The target is an SH3b domain-containing protein from Treponema, and the binder is a nanobody, numbered sequentially along its chain.

Target sequence: MKYYIYITLLFFLSSFFLSCSKTKPISLELKNPDCMNPDIQWALINEPFVAYRSEGDFDSNITAHGRLGDVERIIGVLRTKDLVWYRFSKGWLDASSILVYDTELKAQTGSKYLLEKK

Starting nanobody: QVQLQESGGGLVQAGGSLRLSCAASGRTIRHYLMGWFRQAPGKEREFVAAISSSGRSTKYVDSVKGRFTISRDNSKNTVYLEMNSLKPEDTAVYYCGATKAPDPYVPDAEFFGYWGQGTQVTVSS

This is the structural model for those sequences.
Amino acid sequence: MKYYIYITLLFFLSSFFLSCSKTKPISLELKNPDCMNPDIQWALINEPFVAYRSEGDFDSNITAHGRLGDVERIIGVLRTKDLVWYRFSKGWLDASSILVYDTELKAQTGSKYLLEKK
Amino acid sequence: QVQLQESGGGLVQAGGSLRLSCAASGRTIRHYLMGWFRQAPGKEREFVAAISSSGRSTKYVDSVKGRFTISRDNSKNTVYLEMNSLKPEDTAVYYCGATKAPDPYVPDAEFFGYWGQGTQVTVSS
């Protein structure tokens, strides 16, 4: 009885994570679209100016602004047919606007390099 | 990094037409908002037109509405400005720009991170 309850809860939670976003698969599932990333990753903004969006869509509302060299933690991913979008606390950015790093230190080091080349 | 090169400028009589091209290289412009600006001697660079990355949204300065059409062909990595019913007041160097900045800031040249070298348009009376 206890194991069946835990198995059911784990399965339900796994399905819930799989439905967190509108994207196809994140690293944890073939059909999980999205908003959970099993490893913490960091984005470095690699565009002079960007607009964070309320959804993974260029036509959605603007929620924040960003500039070259900004470093932000990635908290989700959405894959559309054309593009990958990354979620941040500030909103969403498309993959072509950022470089992805596996540690904050690497992203900050990359930021120094980008800003010095300018 | 995006490199932009304008072409298609020249001398034309008032009422005439020109089509400017902005060829991009280095990166695809598919994810950029593209704009045209112009600068007459002794004046600040003025917004002319912009087109969203999807091509579904366009914006024009009032003085060119109905006469100018911005378009894009992402397969050729190129943006166009079709200019009809040209006036002497349209005489300027025309610049192509690219940005991912928010739409409310698009008319402001300071929010474009990439620029071409410009092409001269001269409209004689």

All structures and binding outcomes described here are computed, and none has been measured.

## Trial 1: Y32G

The starting design is our first incumbent, the best design so far. Its Tyr32, in CDR1, packs against the target's Glu47 and hydrogen-bonds to it. Y32G removes that side chain.

The substitution likely disfavors complex formation, and strongly. The variant has no reliable modelled pose, so we cannot read new contacts. Glycine offers neither a ring nor a hydroxyl, and losing them probably weakens the hold on Glu47. We keep Tyr32.

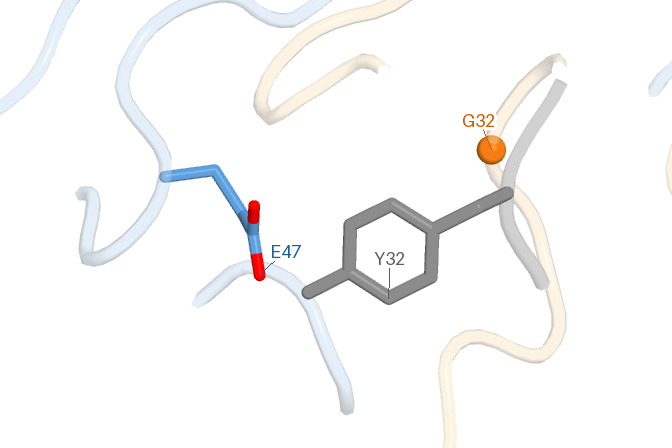
Y32G laid onto the incumbent's pose near target Glu47, with the old side chain gray, the new one orange and target residues blue. Dashes in these pictures mark polar contacts in a single prediction; the discussion ignores those that don't recur across predictions.

## Trial 2: Y32L/A101T

Here leucine replaces the binder's Tyr32, the partner of target Glu47. Threonine replaces Ala101 in CDR3, which rests against target Phe49.

Predicted target engagement falls far below the incumbent's, and the complex cannot be placed with confidence. Leucine cannot supply tyrosine's hydrogen bond, while branched threonine may crowd the alanine site. Either could be responsible, and neither is kept.

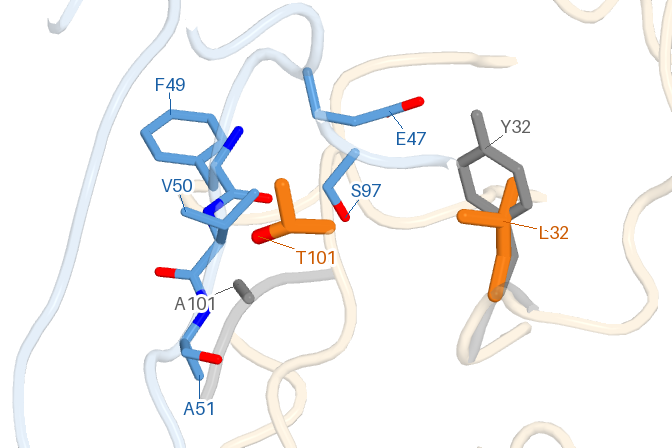
Y32L/A101T laid onto the incumbent's pose, with target Glu47, Phe49, Val50, Ala51 and Ser97.

## Trial 3: F111L

The binder's Phe111, in CDR3, packs against target Phe49. F111L trades its aromatic ring for a smaller aliphatic group.

According to the structural model, this plainly increases binding. Leu111 only grazes Phe49, but binder Ser54 gains a hydrogen bond to target Asp59, and binder Ala101 now packs on target Val50. Binder Pro102 loosens against target Ala51 and Ile62. The smaller side chain may let the nanobody settle differently, with gains away from the substituted site. This variant becomes the incumbent.

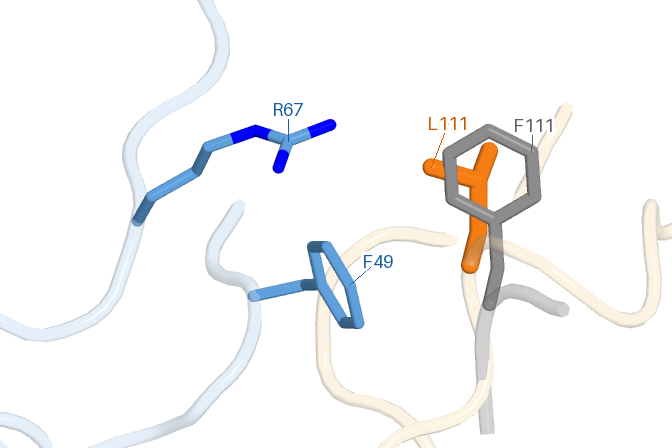
F111L with target Phe49 and Arg67.

## Trial 4: Y32V

Y32V puts a short, branched hydrophobic residue where the binder's tyrosine packs and hydrogen-bonds against target Glu47.

Complex formation is likely much less favorable, and no dependable pose emerges. Valine, like glycine, lacks tyrosine's reach and hydroxyl, so a small hydrophobic group appears insufficient beside this carboxylate. The incumbent stands.

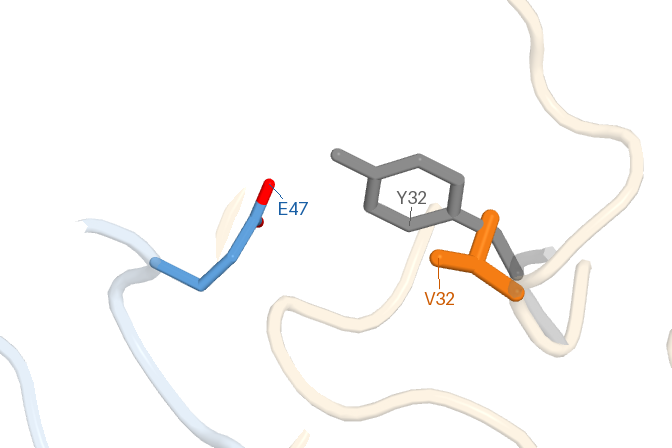
Y32V laid onto the incumbent's pose beside target Glu47.

## Trial 5: R56G/Y114R

The binder's Arg56, in CDR2, forms a salt bridge with target Asp59. Its Tyr114, in CDR3, hydrogen-bonds to target Glu47 and packs on Pro48. They become glycine and arginine, respectively.

The predicted effect on engagement is a large reduction, with the binding geometry left uncertain. Glycine cannot form the salt bridge. Arginine could in principle pair with Glu47, but may replace the ring against Pro48 poorly. We cannot apportion the loss, and both substitutions are dropped.

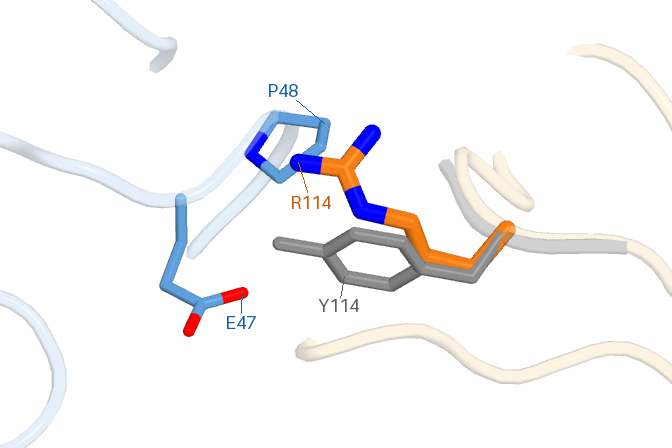
Y114R laid onto the incumbent's pose, with target Glu47 and Pro48.

## Trial 6: P104I

Pro104 lies in the binder's CDR3 and has no consistent contact with the target. P104I releases proline's backbone constraint and adds a branched side chain.

In the model, binding is essentially unaffected. Ile104 also makes no lasting contact, which suggests a position with some tolerance. The incumbent is unchanged.

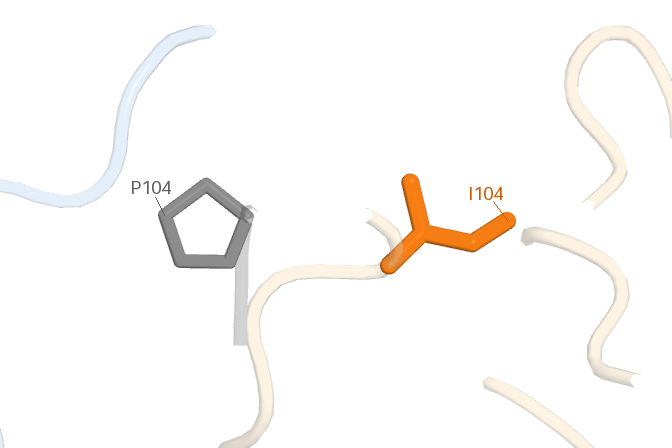
P104I, with the earlier binder laid onto the new pose and no target residue close enough to draw.

## Trial 7: P102G

The binder's Pro102, in CDR3, now only brushes target Ala51, Arg53, Ile62 and His65. P102G replaces the most constrained residue with the most flexible.

This likely favors complex formation by a large margin. The Gly102 backbone hydrogen-bonds to target Arg53, and the backbone of binder Ala101 gains a hydrogen bond to target His65. Removing the ring plausibly lets the loop bring its main chain against the target's strands. A side chain that contributes little can still obstruct a better fit. P102G joins the incumbent.

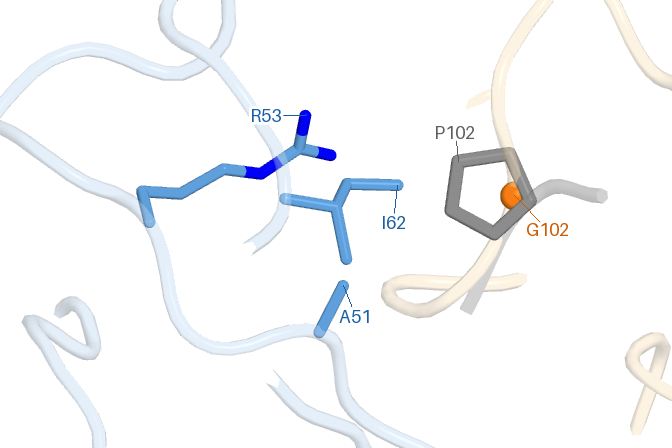
P102G with target Ala51, Arg53 and Ile62.

## Trial 8: K100Y/A101I

The binder's Lys100, in CDR3, forms a salt bridge with target Asp94, hydrogen-bonds to Ser96 and Ser97, and packs on Glu47 and Val50. Its backbone also pairs with that of target Ala51. Binder Ala101 packs on target Phe49 and Val50, with a backbone hydrogen bond to His65. K100Y/A101I puts bulky residues at both positions.

Predicted engagement is greatly reduced, and the model finds no trustworthy pose. Tyrosine cannot reproduce lysine's charged tip on a flexible stalk, and isoleucine may be too large next door. These explanations remain unseparated, and we keep the incumbent.

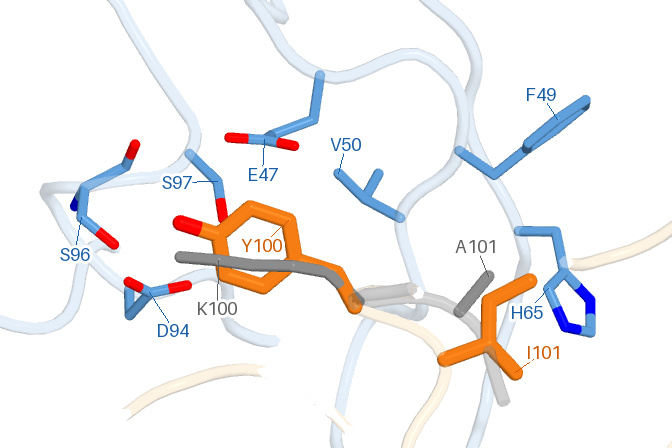
K100Y/A101I laid onto the incumbent's pose, with target residues including Phe49, Val50, Asp94, Ser96 and Ser97.

## Trial 9: P107V

P107V replaces another proline in the binder's CDR3, one with no steady target contact.

The structural model puts binding about level with the incumbent. Val107 likewise stays clear of the target, and the loop apparently accepts either residue. The substitution is not adopted here.

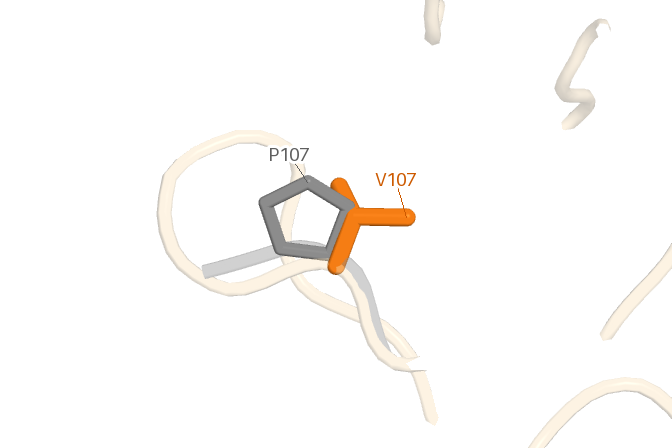
P107V, with no target residue near enough to show.

## Trial 10: A101Y

A101Y places a large ring where the binder's alanine packs on target Phe49 and Val50 and hydrogen-bonds through its backbone to His65.

The substitution likely disfavors complex formation by a clear margin. Tyr101 keeps the backbone bond and packs on Phe49 and His65, but no longer on Val50. Binder Leu111 also moves into contact with Phe49. The added contacts do not help overall, perhaps because alanine sits more snugly by Val50. A preference for small size would also fit the earlier pairs containing threonine or isoleucine. Ala101 stays.

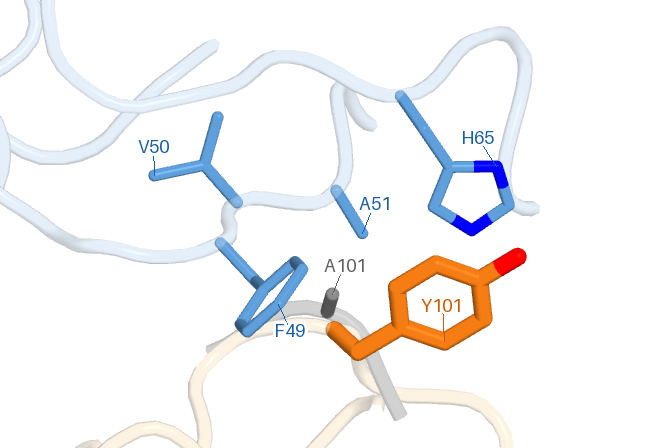
A101Y with target Phe49, Val50, Ala51 and His65.

## Trial 11: V106N/P107V

Neither Val106 nor Pro107 in the binder's CDR3 touches the target consistently. This trial makes the first a polar asparagine and repeats the valine at the second.

Predicted engagement is plainly improved, though neither new residue makes a steady contact. Elsewhere, binder Asp103 gains a salt bridge with target Arg53 and binder Leu111 packs on target Phe49, while binder Ala101 loses its bond to target His65. A change in loop shape is a reasonable inference. P107V alone made little difference, which points to Asn106 or to the combination. Both enter the incumbent.

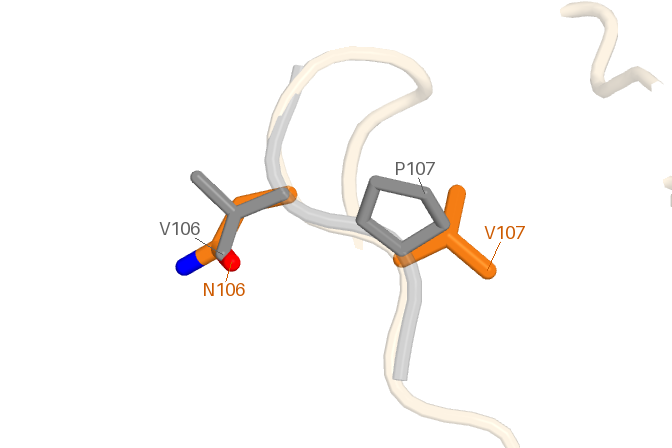
V106N/P107V, with no target residue within drawing range.

## Trial 12: D103E/L111I

In CDR3, the binder's Asp103 pairs with target Arg53 and packs on Ile62, while its Leu111 packs on target Phe49 and His65. D103E/L111I lengthens the acid and moves the hydrophobic branch closer to the backbone.

According to the model, binding decreases sharply. Glu103 retains the aspartate's contacts, whereas Ile111 only skims Phe49 and leaves His65. Poorer packing may contribute, but Leu111 was itself favorable with only light contact, so the contacts do not fully explain the drop. Even conservative substitutions can be costly, and neither is retained.

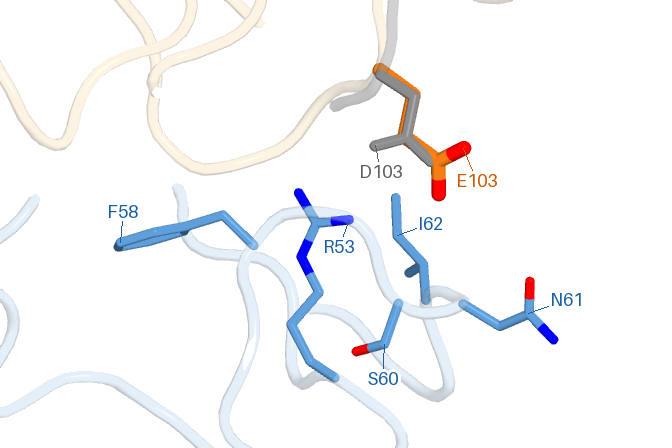
D103E with target residues including Arg53, Phe58 and Ile62.

## Trial 13: E110Y

The binder's Glu110, in CDR3, lies at the fringe of target Phe49. E110Y exchanges its charge for an aromatic ring.

Complex formation is likely plainly less favorable. Tyr110 comes no closer to packing on Phe49. Binder Leu111 loses its packing there, although binder Ala101 regains its bond to target His65. The ring may disturb the loop without earning a contact of its own. We keep Glu110.

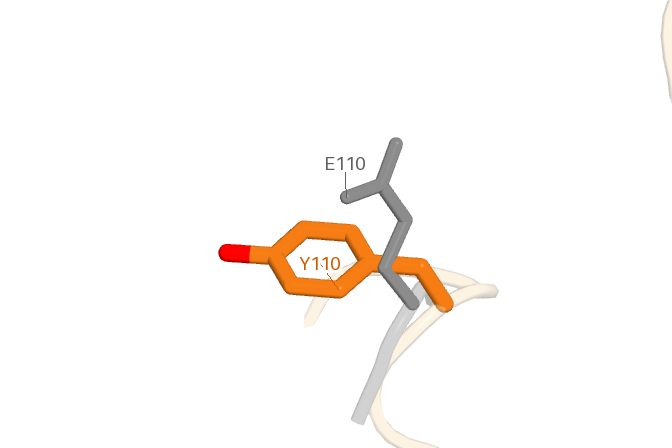
E110Y, with no target residue close enough to draw.

## Trial 14: L33F/P104I

The binder's Leu33, in CDR1, and Pro104, in CDR3, both lack steady target contacts. They become phenylalanine and isoleucine.

The predicted effect on engagement is a clear improvement. Neither new side chain settles on the target. Binder Lys100 actually loses its hydrogen bonds to target Ala51 and Ser97, and binder Asp103 loses its salt bridge to target Arg53, so the contacts do not explain the gain. P104I was neutral in an earlier background, but Phe33 has not been tested alone. The pair is carried forward.

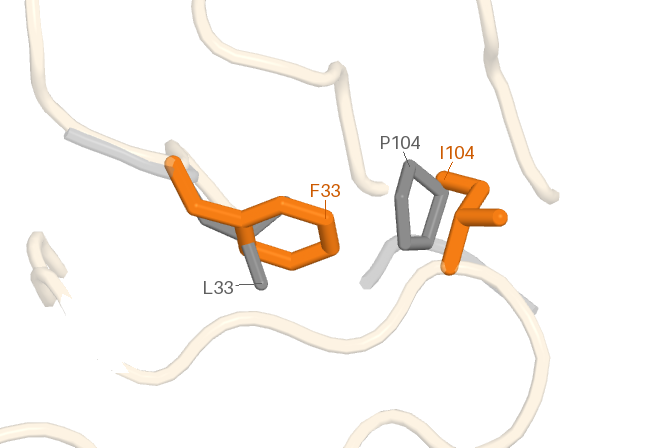
L33F/P104I, with no target residue near enough to show.

## Trial 15: F112Y/Y114F

In CDR3, the binder's Phe112 lightly touches target Phe49, and its Tyr114 hydrogen-bonds to target Glu47 while packing on Pro48. F112Y/Y114F adds a hydroxyl to the first ring and removes one from the second.

The structural model predicts a large decrease in binding. Tyr112 remains marginal, and Phe114 keeps Pro48 but loses the bond to Glu47. Binder Leu111 also loses its packing on Phe49. Binder Phe33 gains packing on target Phe58, and binder Lys100 gains hydrogen bonds to target Arg53 and Ser97, evidently without compensating. The missing hydroxyl at 114 is a plausible cause, though it is not isolated. The incumbent stands.

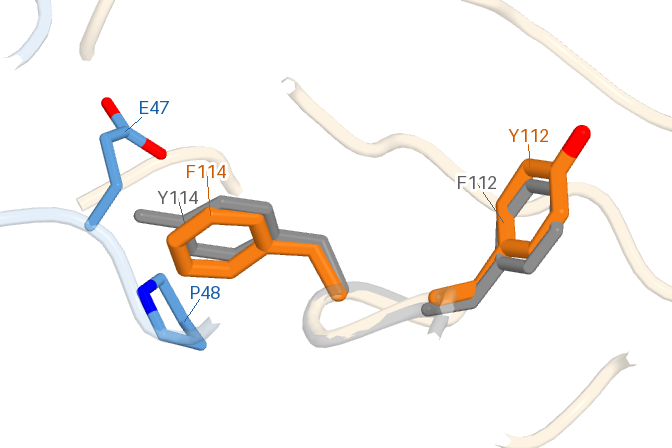
F112Y/Y114F with target Glu47 and Pro48.

## Trial 16: Y32W/A101T

Tryptophan replaces the binder's Tyr32, which packs and hydrogen-bonds against target Glu47. Threonine replaces its Ala101, which packs on target Phe49 and Val50.

The pair likely disfavors complex formation strongly, and yields no reliable pose. Tryptophan is aromatic and can donate a hydrogen bond, but its size and donor geometry differ from tyrosine's. Threonine may again crowd position 101, so the cause is ambiguous. Neither is kept.

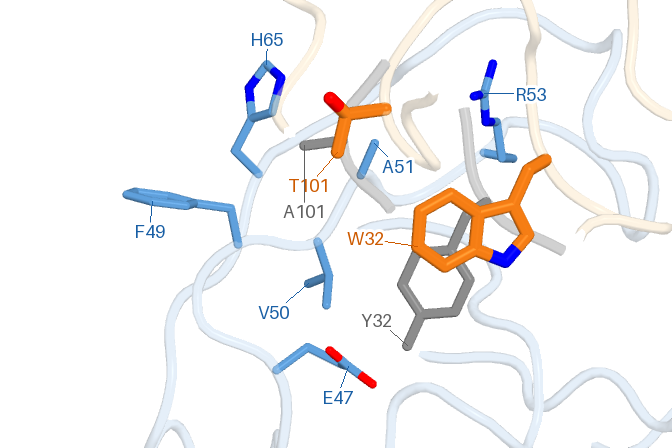
Y32W/A101T laid onto the incumbent's pose, with target residues including Glu47, Phe49 and Val50.

## The resulting design

The best design is the incumbent from trial 14, carrying L33F/P102G/P104I/V106N/P107V/F111L. Its predicted binding is far better than the start's, and its interface is modelled with confidence.

Final nanobody: QVQLQESGGGLVQAGGSLRLSCAASGRTIRHYFMGWFRQAPGKEREFVAAISSSGRSTKYVDSVKGRFTISRDNSKNTVYLEMNSLKPEDTAVYYCGATKAGDIYNVDAELFGYWGQGTQVTVSS

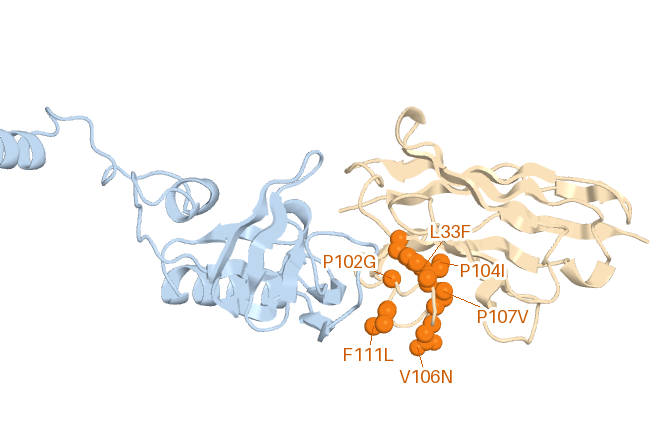
The whole final complex, with the target pale blue, the binder pale orange and side chains that differ from the start as orange spheres.

## What this target wants

The predictions favor a binder that surrounds target Glu47 with Tyr32, Tyr114 and Arg27, supplying rings, hydroxyls and positive charge. Other basic residues meet the target's acids: Lys100 at Asp94, Arg56 at Asp59 and Arg30 at Asp82. Binder Ser54 also hydrogen-bonds to Asp59, and binder His31 packs on target Phe58 and Leu83. Of these binder positions, only 32 was varied alone.

Around target Phe49 and Val50, the predictions favor modest side chains, with alanine at binder position 101 and leucine at 111. Glycine at 102 appears to bring the backbone to target Arg53, while binder Asp103 rests on target Ile62. Binder positions 33, 104, 106 and 107 offer room for change, perhaps by shaping the loops.

The predictions argue against replacing either tyrosine at Glu47, removing the charge of Lys100 or Arg56, enlarging Ala101, restoring proline at 102, or putting tyrosine at 110. They also disfavor D103E/L111I, conservative as it looks. Warnings drawn from paired substitutions are the less certain ones.